# Designing a minibinder for FlgN, change by change

Our target was the flagellar protein FlgN from Vibrio.

Target sequence: MSSNRGQHIQAFMATISEDLKLYGLLHTLIIEQRLLYLEFKGDELAKNLKQQVPLLNRLNKNASQRTQCLRCLGLPNNSQSVVRILNALPESVRGRFATQWKSLNSVIEQCRKLNQENGQSSAAFHELLTELTQTSVTYEERLTEAL

Starting binder: MFTKEQKEKIDKLEDKEVREKARKFVNALEEYPEVYKKYIKLFELDNGIPDFDIKESKKNLKKL

Structure prediction before any mutation:
Amino acid sequence: MSSNRGQHIQAFMATISEDLKLYGLLHTLIIEQRLLYLEFKGDELAKNLKQQVPLLNRLNKNASQRTQCLRCLGLPNNSQSVVRILNALPESVRGRFATQWKSLNSVIEQCRKLNQENGQSSAAFHELLTELTQTSVTYEERLTEAL
Amino acid sequence: MFTKEQKEKIDKLEDKEVREKARKFVNALEEYPEVYKKYIKLFELDNGIPDFDIKESKKNLKKL
Repeated sequence: MSSNRGQHIQAFMATISEDLKLYGLLHTLIIEQRLLYLEFKGDELAKNLKQQVPLLNRLNKNASQRTQCLRCLGLPNNSQSVVRILNALPESVRGRFATQWKSLNSVIEQCRKLNQENGQSSAAFHELLTELTQTSVTYEERLTEAL
Repeated sequence: MFTKEQKEKIDKLEDKEVREKARKFVNALEEYPEVYKKYIKLFELDNGIPDFDIKESKKNLKKL
């Protein structure tokens, strides 16, 4: 009996439930971040980014752990390998972990899309800033009209 | 992230309120430059999640 195989599967599964919680918190911060961009709230933006750092650190650690677990199991880093791990679980728990994995993929996709949108908002801010630093009265007229 | 020229232009804005908001926003973005690198690495490292578009994520993060 391979004593290490069960340990690697256990380590893999443990990261899923933790990351569901961490991505849920990150999702809230990314939504808030978008609003802070739109409202030009720099002090609140700094606080928001500070809160993201520990979440991103832990999420990166857990993602690395999943990759390492697959490697130690001799499995390629792909979705079929995760299906094989799930199918190796006792039937009594297999459905719950499959649901967790599916939910995790969903929230990761949501965070990925929101992060892409925040990148677009930052680029728009750079363009607006370029316009505001022109030496004409136009920049003040634009701000007045936006209010 | 922001050039010295851009920062100098911000400091020359006549409207005090606009100048201060722009200054604070720039400072916030420059204080945590590593956040965006952590996102890139995170979405590259999650190999159990296929079909992630790493190329598009890097492109969007470069816009900062």

Binding was never measured; every structure and outcome here came from a predictive model.

## L13Y/F43Y/L45V/N60D

We began with four changes at once. The binder's loop residue L13 rested on target T133, and F43, in helix 2, on target I108 and R112. Its L45 and N60 only grazed FlgN.

Per the model, this set probably lowered affinity sharply, and the start remained the current lead. The binder could no longer be placed reliably, so we had no contacts to tell us which change was responsible.

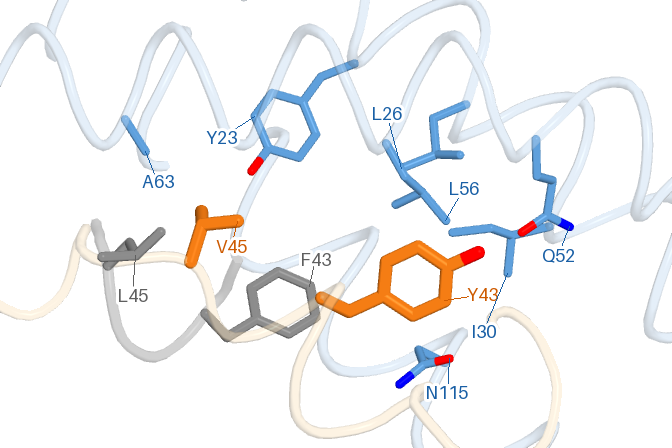
F43Y and L45V laid onto the earlier pose, with old side chains in gray, new ones in orange, and target residues including Y23, L56 and A63 in blue. In every panel, a dashed line is a polar contact in that particular model; the discussion ignores those that don't recur across predictions.

## S57V

S57, in the binder's helix 3, just brushed target Q116. The prediction for S57V: no real change in binding, so we kept serine. Valine found no lasting partner. The pose shifted, bringing binder D46 to target Y23 and I108, with no evident benefit.

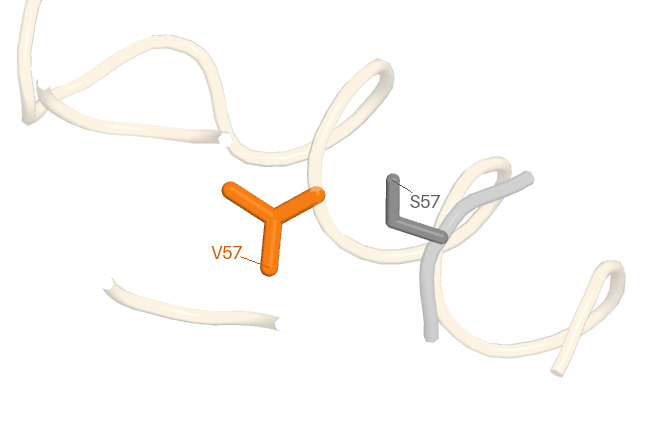
S57V, with the old binder laid onto the new pose and no target residue near enough to draw.

## K63S

Farther along helix 3, binder K63 lay against target A123. With K63S in place, the binder was predicted to bind about as before, and the current lead stood. Serine lost that contact, while a shifted pose brought binder L45 onto target S64, and binder D46 to target Y23 and I108. The lysine seemed dispensable.

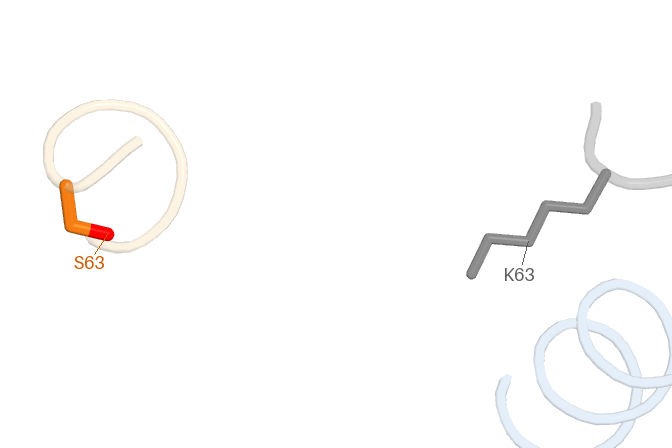
K63S, with the old binder overlaid on the new pose and no target residue in range.

## E56D

E56D shortened an acidic side chain in helix 3 that leaned on target Q116. After this change, the modelled complex held together much as before, and we kept glutamate. Aspartate made no stable contact, and the pose moved. Binder D46 again reached target Y23 and I108 but also neared the like-charged target D19, so gains and losses may have cancelled.

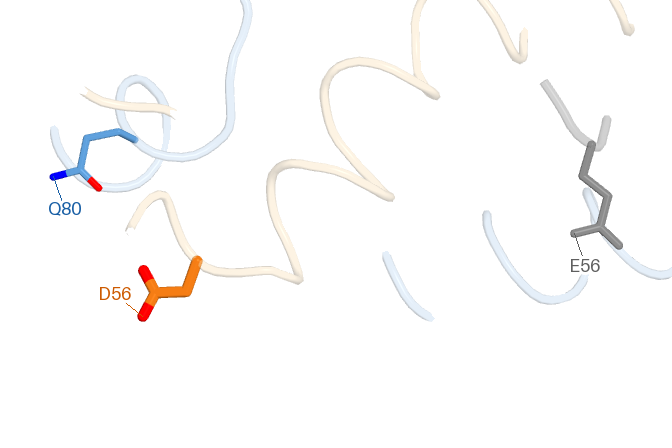
E56D and target Q80, with the old binder laid onto the new pose.

## F25L

In helix 2, binder F25 sat in a hydrophobic cluster of target Y37, F40, L45 and F125. With F25L, the binder's predicted affinity rose, and this design became the current lead. Yet of those partners, the smaller leucine kept only F40. The contacts did not explain the gain.

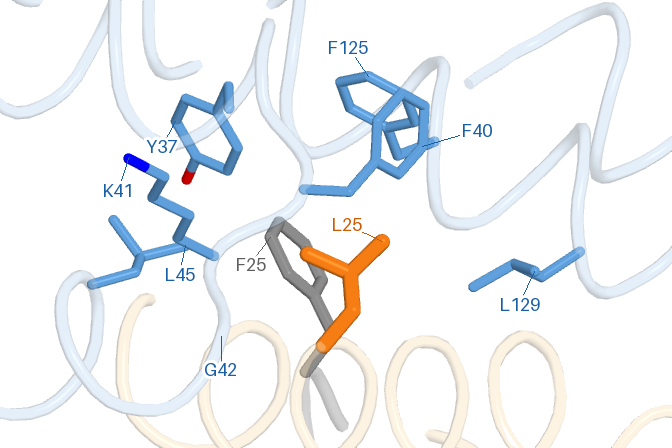
F25L among target Y37, F40, L45 and F125.

## D46H/F52Y/K58E/N60F

Binder D46, in the loop after helix 2, now only skimmed target R66 and I108. In helix 3, F52 touched target R112, K58 had no regular partner, and N60 lay over target G119 and Q120.

According to the model, these changes probably boosted affinity, and we carried all four forward. H46 settled against target W101 and I108 and hydrogen-bonded to target N105. Binder Y52 and F60 kept their predecessors' partners, and E58 stayed free. Glycine leaves a helix surface exposed, so a flat ring over target G119 may have helped, but this design could not separate the contributions.

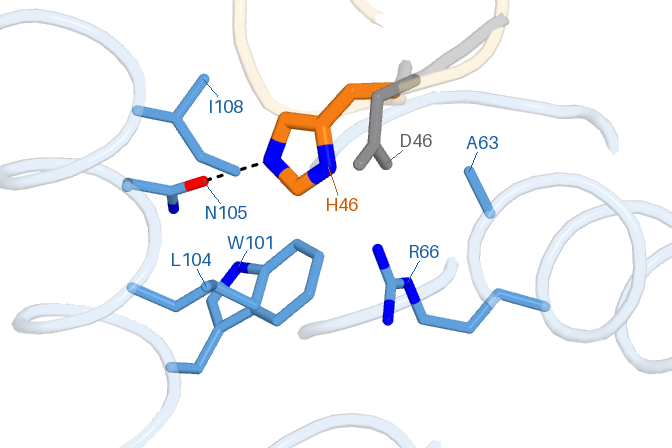
D46H with target R66, W101, N105 and I108.

## F2D/H46F/F60R/L64V

At the binder's ends, F2 touched target H126 and L129, and L64 touched target S122 and A123. Between them, H46 met target W101, N105 and I108, while F60 covered target G119 and Q120.

The computed verdict on this set: a worse binder, which we dropped. D2 lost its hold, and F46 kept only target I108. The pose shifted, taking R60 to target S79, Q80 and V83, and V64 to target R94 and A98. Putting charges where aromatic rings had been may have unseated both ends.

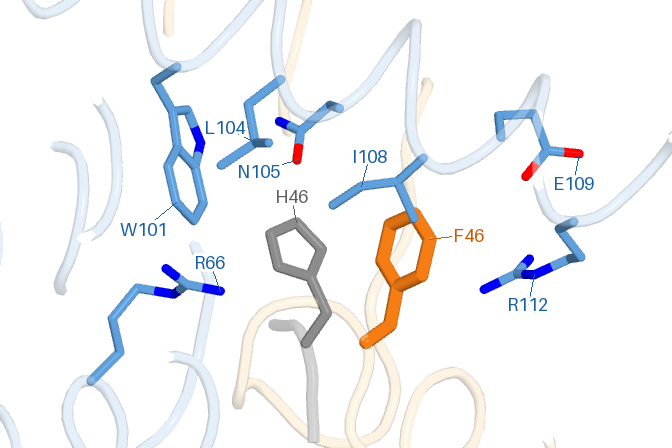
H46F with target W101, N105 and I108.

## M1Y/E31D/L42F/H46R

Binder M1 made a backbone hydrogen bond to target H126. In helix 2, E31 lightly touched the surface around target L49, and L42 nestled against target Y23, L59 and N60. Binder H46 still met target W101, N105 and I108.

Once these changes were made, the binder was predicted to bind far more loosely, and we kept none. Y1 rested on target H126 and F42 on target Y23, L59 and I108, but D31 and R46 had no stable partners. Binder Y32 also lost its hydrogen bonds to target N115. Perhaps the bulkier F42 disturbed helix 2, or arginine was unwelcome near the positive target R66.

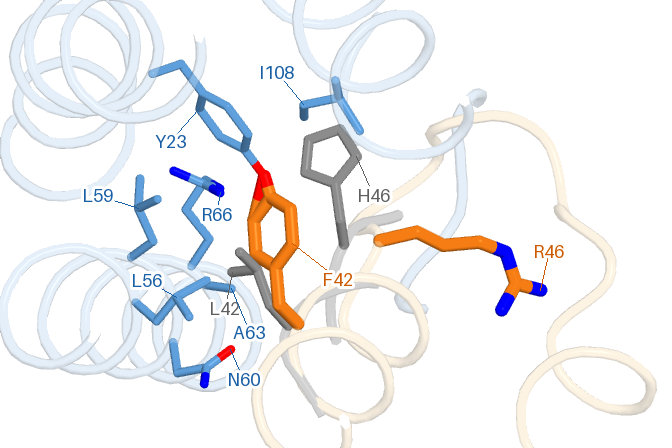
L42F and H46R with target Y23, L59, R66 and I108.

## H46D

Next, H46D alone restored the original loop residue, removing the histidine that met target W101, N105 and I108. Following this change, the complex was predicted to stay about as strong, and histidine remained in the current lead.

Aspartate formed a hydrogen bond to target Y23 and a salt bridge to target R66. So this site apparently offered two comparable arrangements, which suggested that the earlier gain owed more to the accompanying helix 3 changes than to histidine.

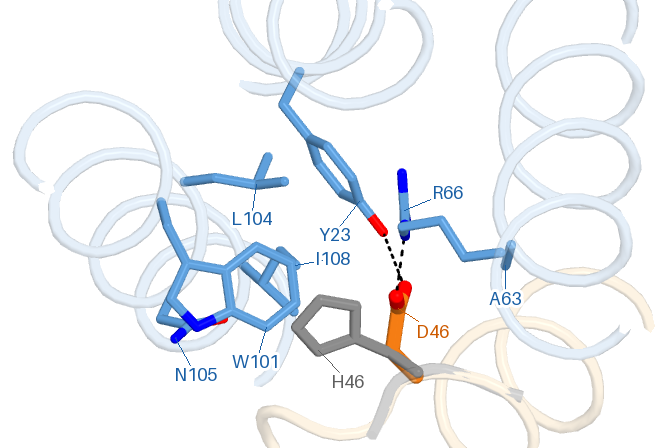
H46D with target Y23, R66, W101 and N105.

## L25F/P33V/N47I

In the binder's helix 2, L25 touched target F40 and G42, while P33 had no consistent contact. Loop residue N47 lay against target N77, N78 and W101, hydrogen-bonding to N77 and, backbone to backbone, to target S79.

With these three changes, predicted affinity rose, giving us a new current lead. I47 kept those packing partners and reached the hydrophobic target residues F12, L70 and V82. F25 regained its cluster and added target L129, while V33 stayed off the target. Burying isoleucine was a plausible source of the gain, especially as leucine had earlier beaten phenylalanine at 25. Removing a proline might also have steadied the helix.

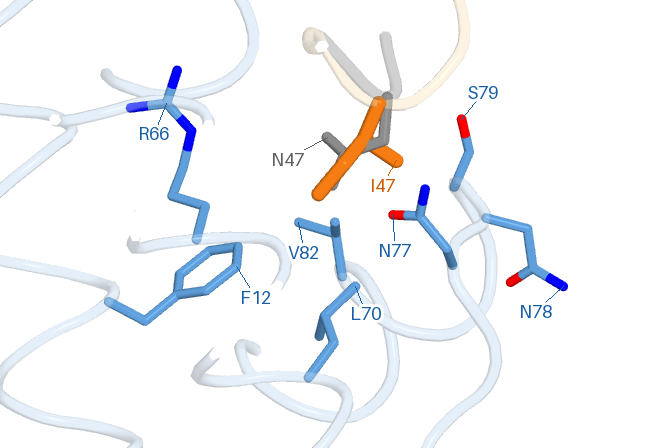
N47I with target F12, L70, N77, N78 and V82.

## Q6S/F25I/I47Q/L64I

Binder Q6, in helix 1, hydrogen-bonded to target T130. F25 and I47 occupied the hydrophobic sites we just saw, and L64 touched target S122 and A123.

Per the model, this combination probably reduced affinity, so we set it aside. S6 lost the hydrogen bond, I25 held only target F40, and I64 kept leucine's partners. Q47 hydrogen-bonded to target T67 and N77 but lost target F12. New hydrogen bonds may not have repaid the cost of taking an amide out of water, though the losses at 6 and 25 could also have mattered.

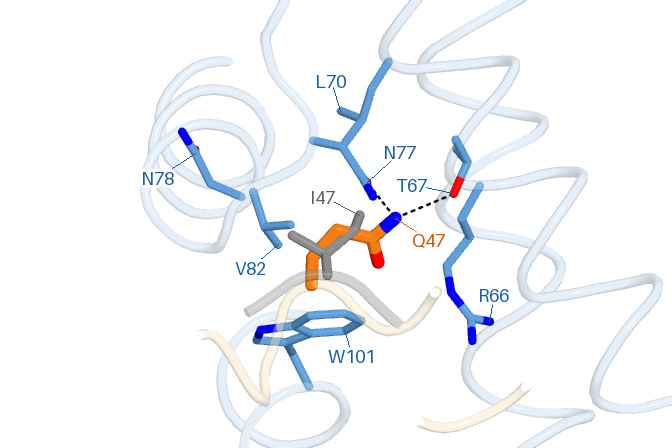
I47Q with target T67, L70, N77 and W101.

## M1Q/A28W/H46W

Little A28, in the binder's helix 2, fitted against target G42, L45 and A46. M1 bonded through its backbone to target H126, and H46 sat by target W101, N105 and I108.

The prediction for this trio: a weaker binder, leaving the current lead in place. Q1 scarcely reached target H126, yet both tryptophans found plenty to touch. W28 met target Q33, Y37, L45 and L49, and W46 added target R66 and L104. Meanwhile binder F25 lost target Y37, suggesting that W28 crowded its neighbour.

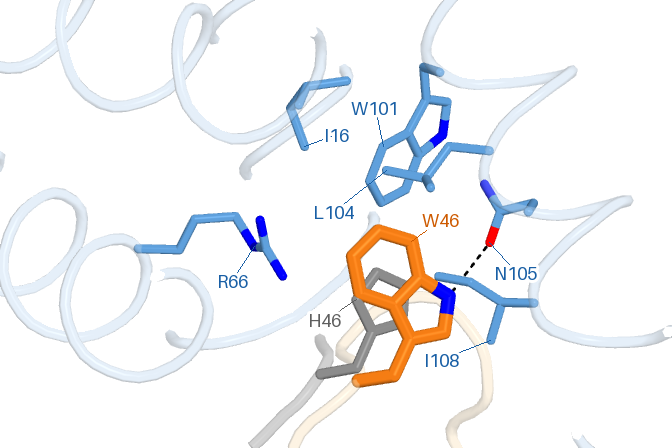
H46W with target R66, W101, L104, N105 and I108.

## V18L

V18, early in the binder's helix 2, had no persistent contact with FlgN. Once leucine replaced it, the binder was expected to bind much as before, and we kept valine. L18 only grazed target L143, probably too lightly to matter.

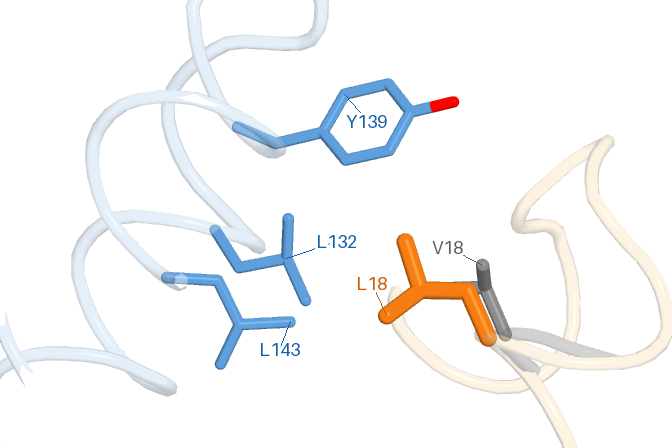
V18L with target L132, Y139 and L143.

## K21A

One turn along, binder K21 leaned on target F40. After K21A, the modelled complex was about as stable, and the current lead was unchanged. Alanine lost that contact, and binder A28 slipped off target G42, so neither contact appeared essential.

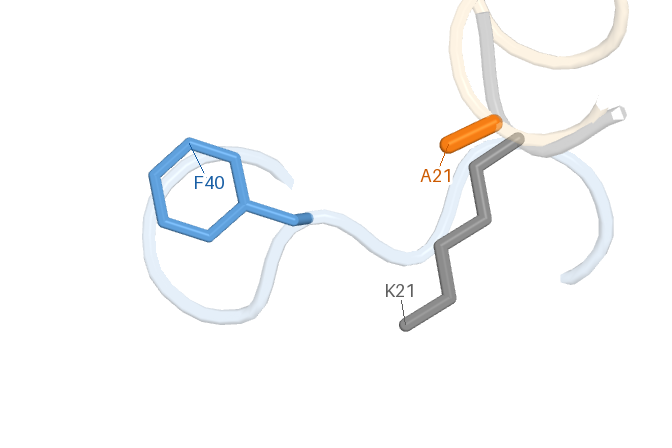
K21A beside target F40.

## R23K

R23K exchanged one positive side chain for another at a helix 2 position with no steady partner. With it, computed affinity stayed about where it was, and we retained arginine. Lysine did not engage FlgN either, which likely explained the indifference, although binder I47 lost touch with target N77.

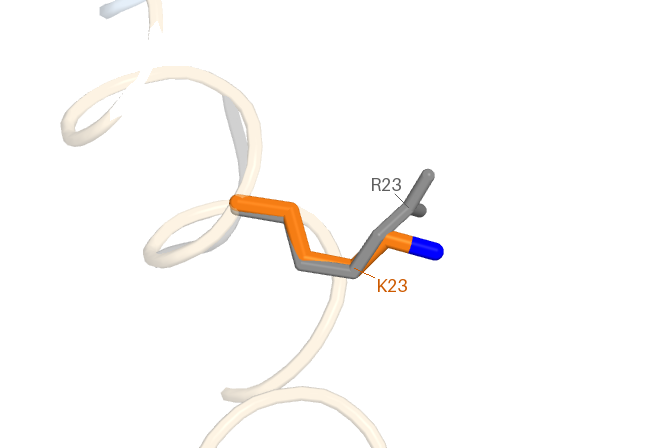
R23K, with no target residue close enough to show.

## Q6S/E31Q/Y39N/I47Y

Binder Y39 reached from helix 2 to target L26, I30, L56 and N115, and hydrogen-bonded to target Q52. Q6 bonded to target T130, E31 touched target L49, and I47 filled the pocket by target F12, L70 and V82.

By the model's account, these changes probably cut affinity severely, and we discarded them. N39 kept only target L56 and N115. Y47 left its pocket for target I108 and the backbone of target N105, while S6 and Q31 made only glancing contacts. Asparagine was plausibly too short and polar for one hydrophobic site, and tyrosine too large for the other.

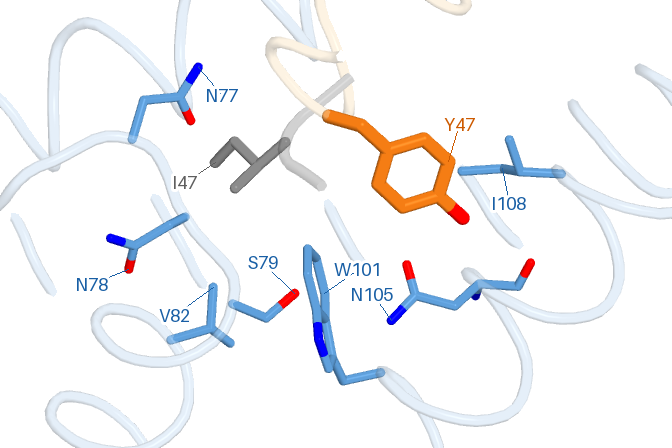
I47Y with target V82, W101, N105 and I108.

## Y32N/Y36Q/F43I

These changes replaced aromatic rings along the binder's helix 2. Y32 lay among target L49, N118, G119 and S122, hydrogen-bonding to target N115 and the G119 backbone. Y36 touched target N115, and F43 touched target I108 and R112.

The modelled result: a worse binder, which we did not keep. N32 retained target L49 and bonded to target S122, Q36 bonded to target N115, and I43 held only target R112. The new hydrogen bonds apparently could not replace the rings' broad packing.

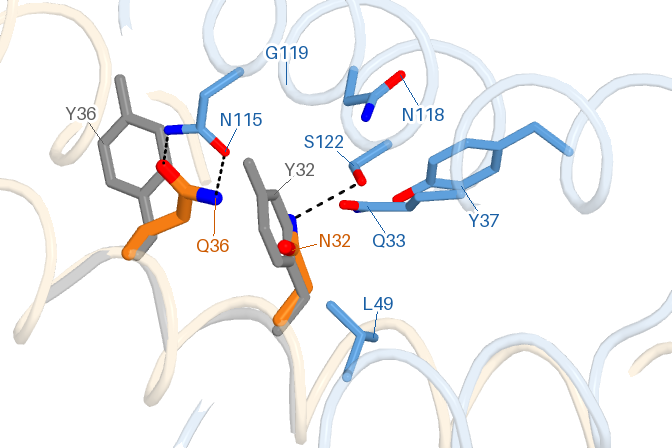
Y32N and Y36Q with target L49, N115, G119 and S122.

## P33V/D46H/N47I/F52Y/K58E/N60F

The best design overall came from the L25F/P33V/N47I step and was predicted to bind far better than the start. It carried these six changes, with position 25 back at phenylalanine.

Final binder: MFTKEQKEKIDKLEDKEVREKARKFVNALEEYVEVYKKYIKLFELHIGIPDYDIKESEKFLKKL

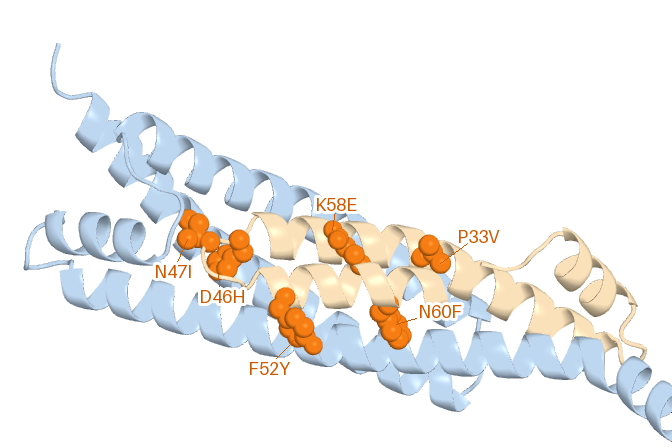
The whole final complex, with the target pale blue, the binder pale orange, and side chains that differ from the start as orange spheres.

So what did FlgN want from a binder? The predictions favored a hydrophobic, aromatic face on helix 2: tyrosines at 32 and 39 that both packed and hydrogen-bonded, supported by Y36, L42 and F43, with a small alanine at 28. At 25, leucine won the only isolated comparison, although the best design had phenylalanine.

In the binder's following loop, they favored a medium-sized hydrophobic residue, isoleucine, at 47, facing target F12, L70 and V82. Histidine and aspartate served about equally at 46, each finding polar partners. Beyond that, the better designs laid F60 over target G119 and kept F2 and L64 at the ends. Single changes at binder positions 18, 21, 23, 56, 57 and 63 mattered little.

The predictions disfavored designs with extra bulk at 28, 42 or 47, short polar replacements for the helix 2 tyrosines, or charges at 2 and 60. Those warnings, like most of the preferences, came from combined changes, so each remained an inference about any one position.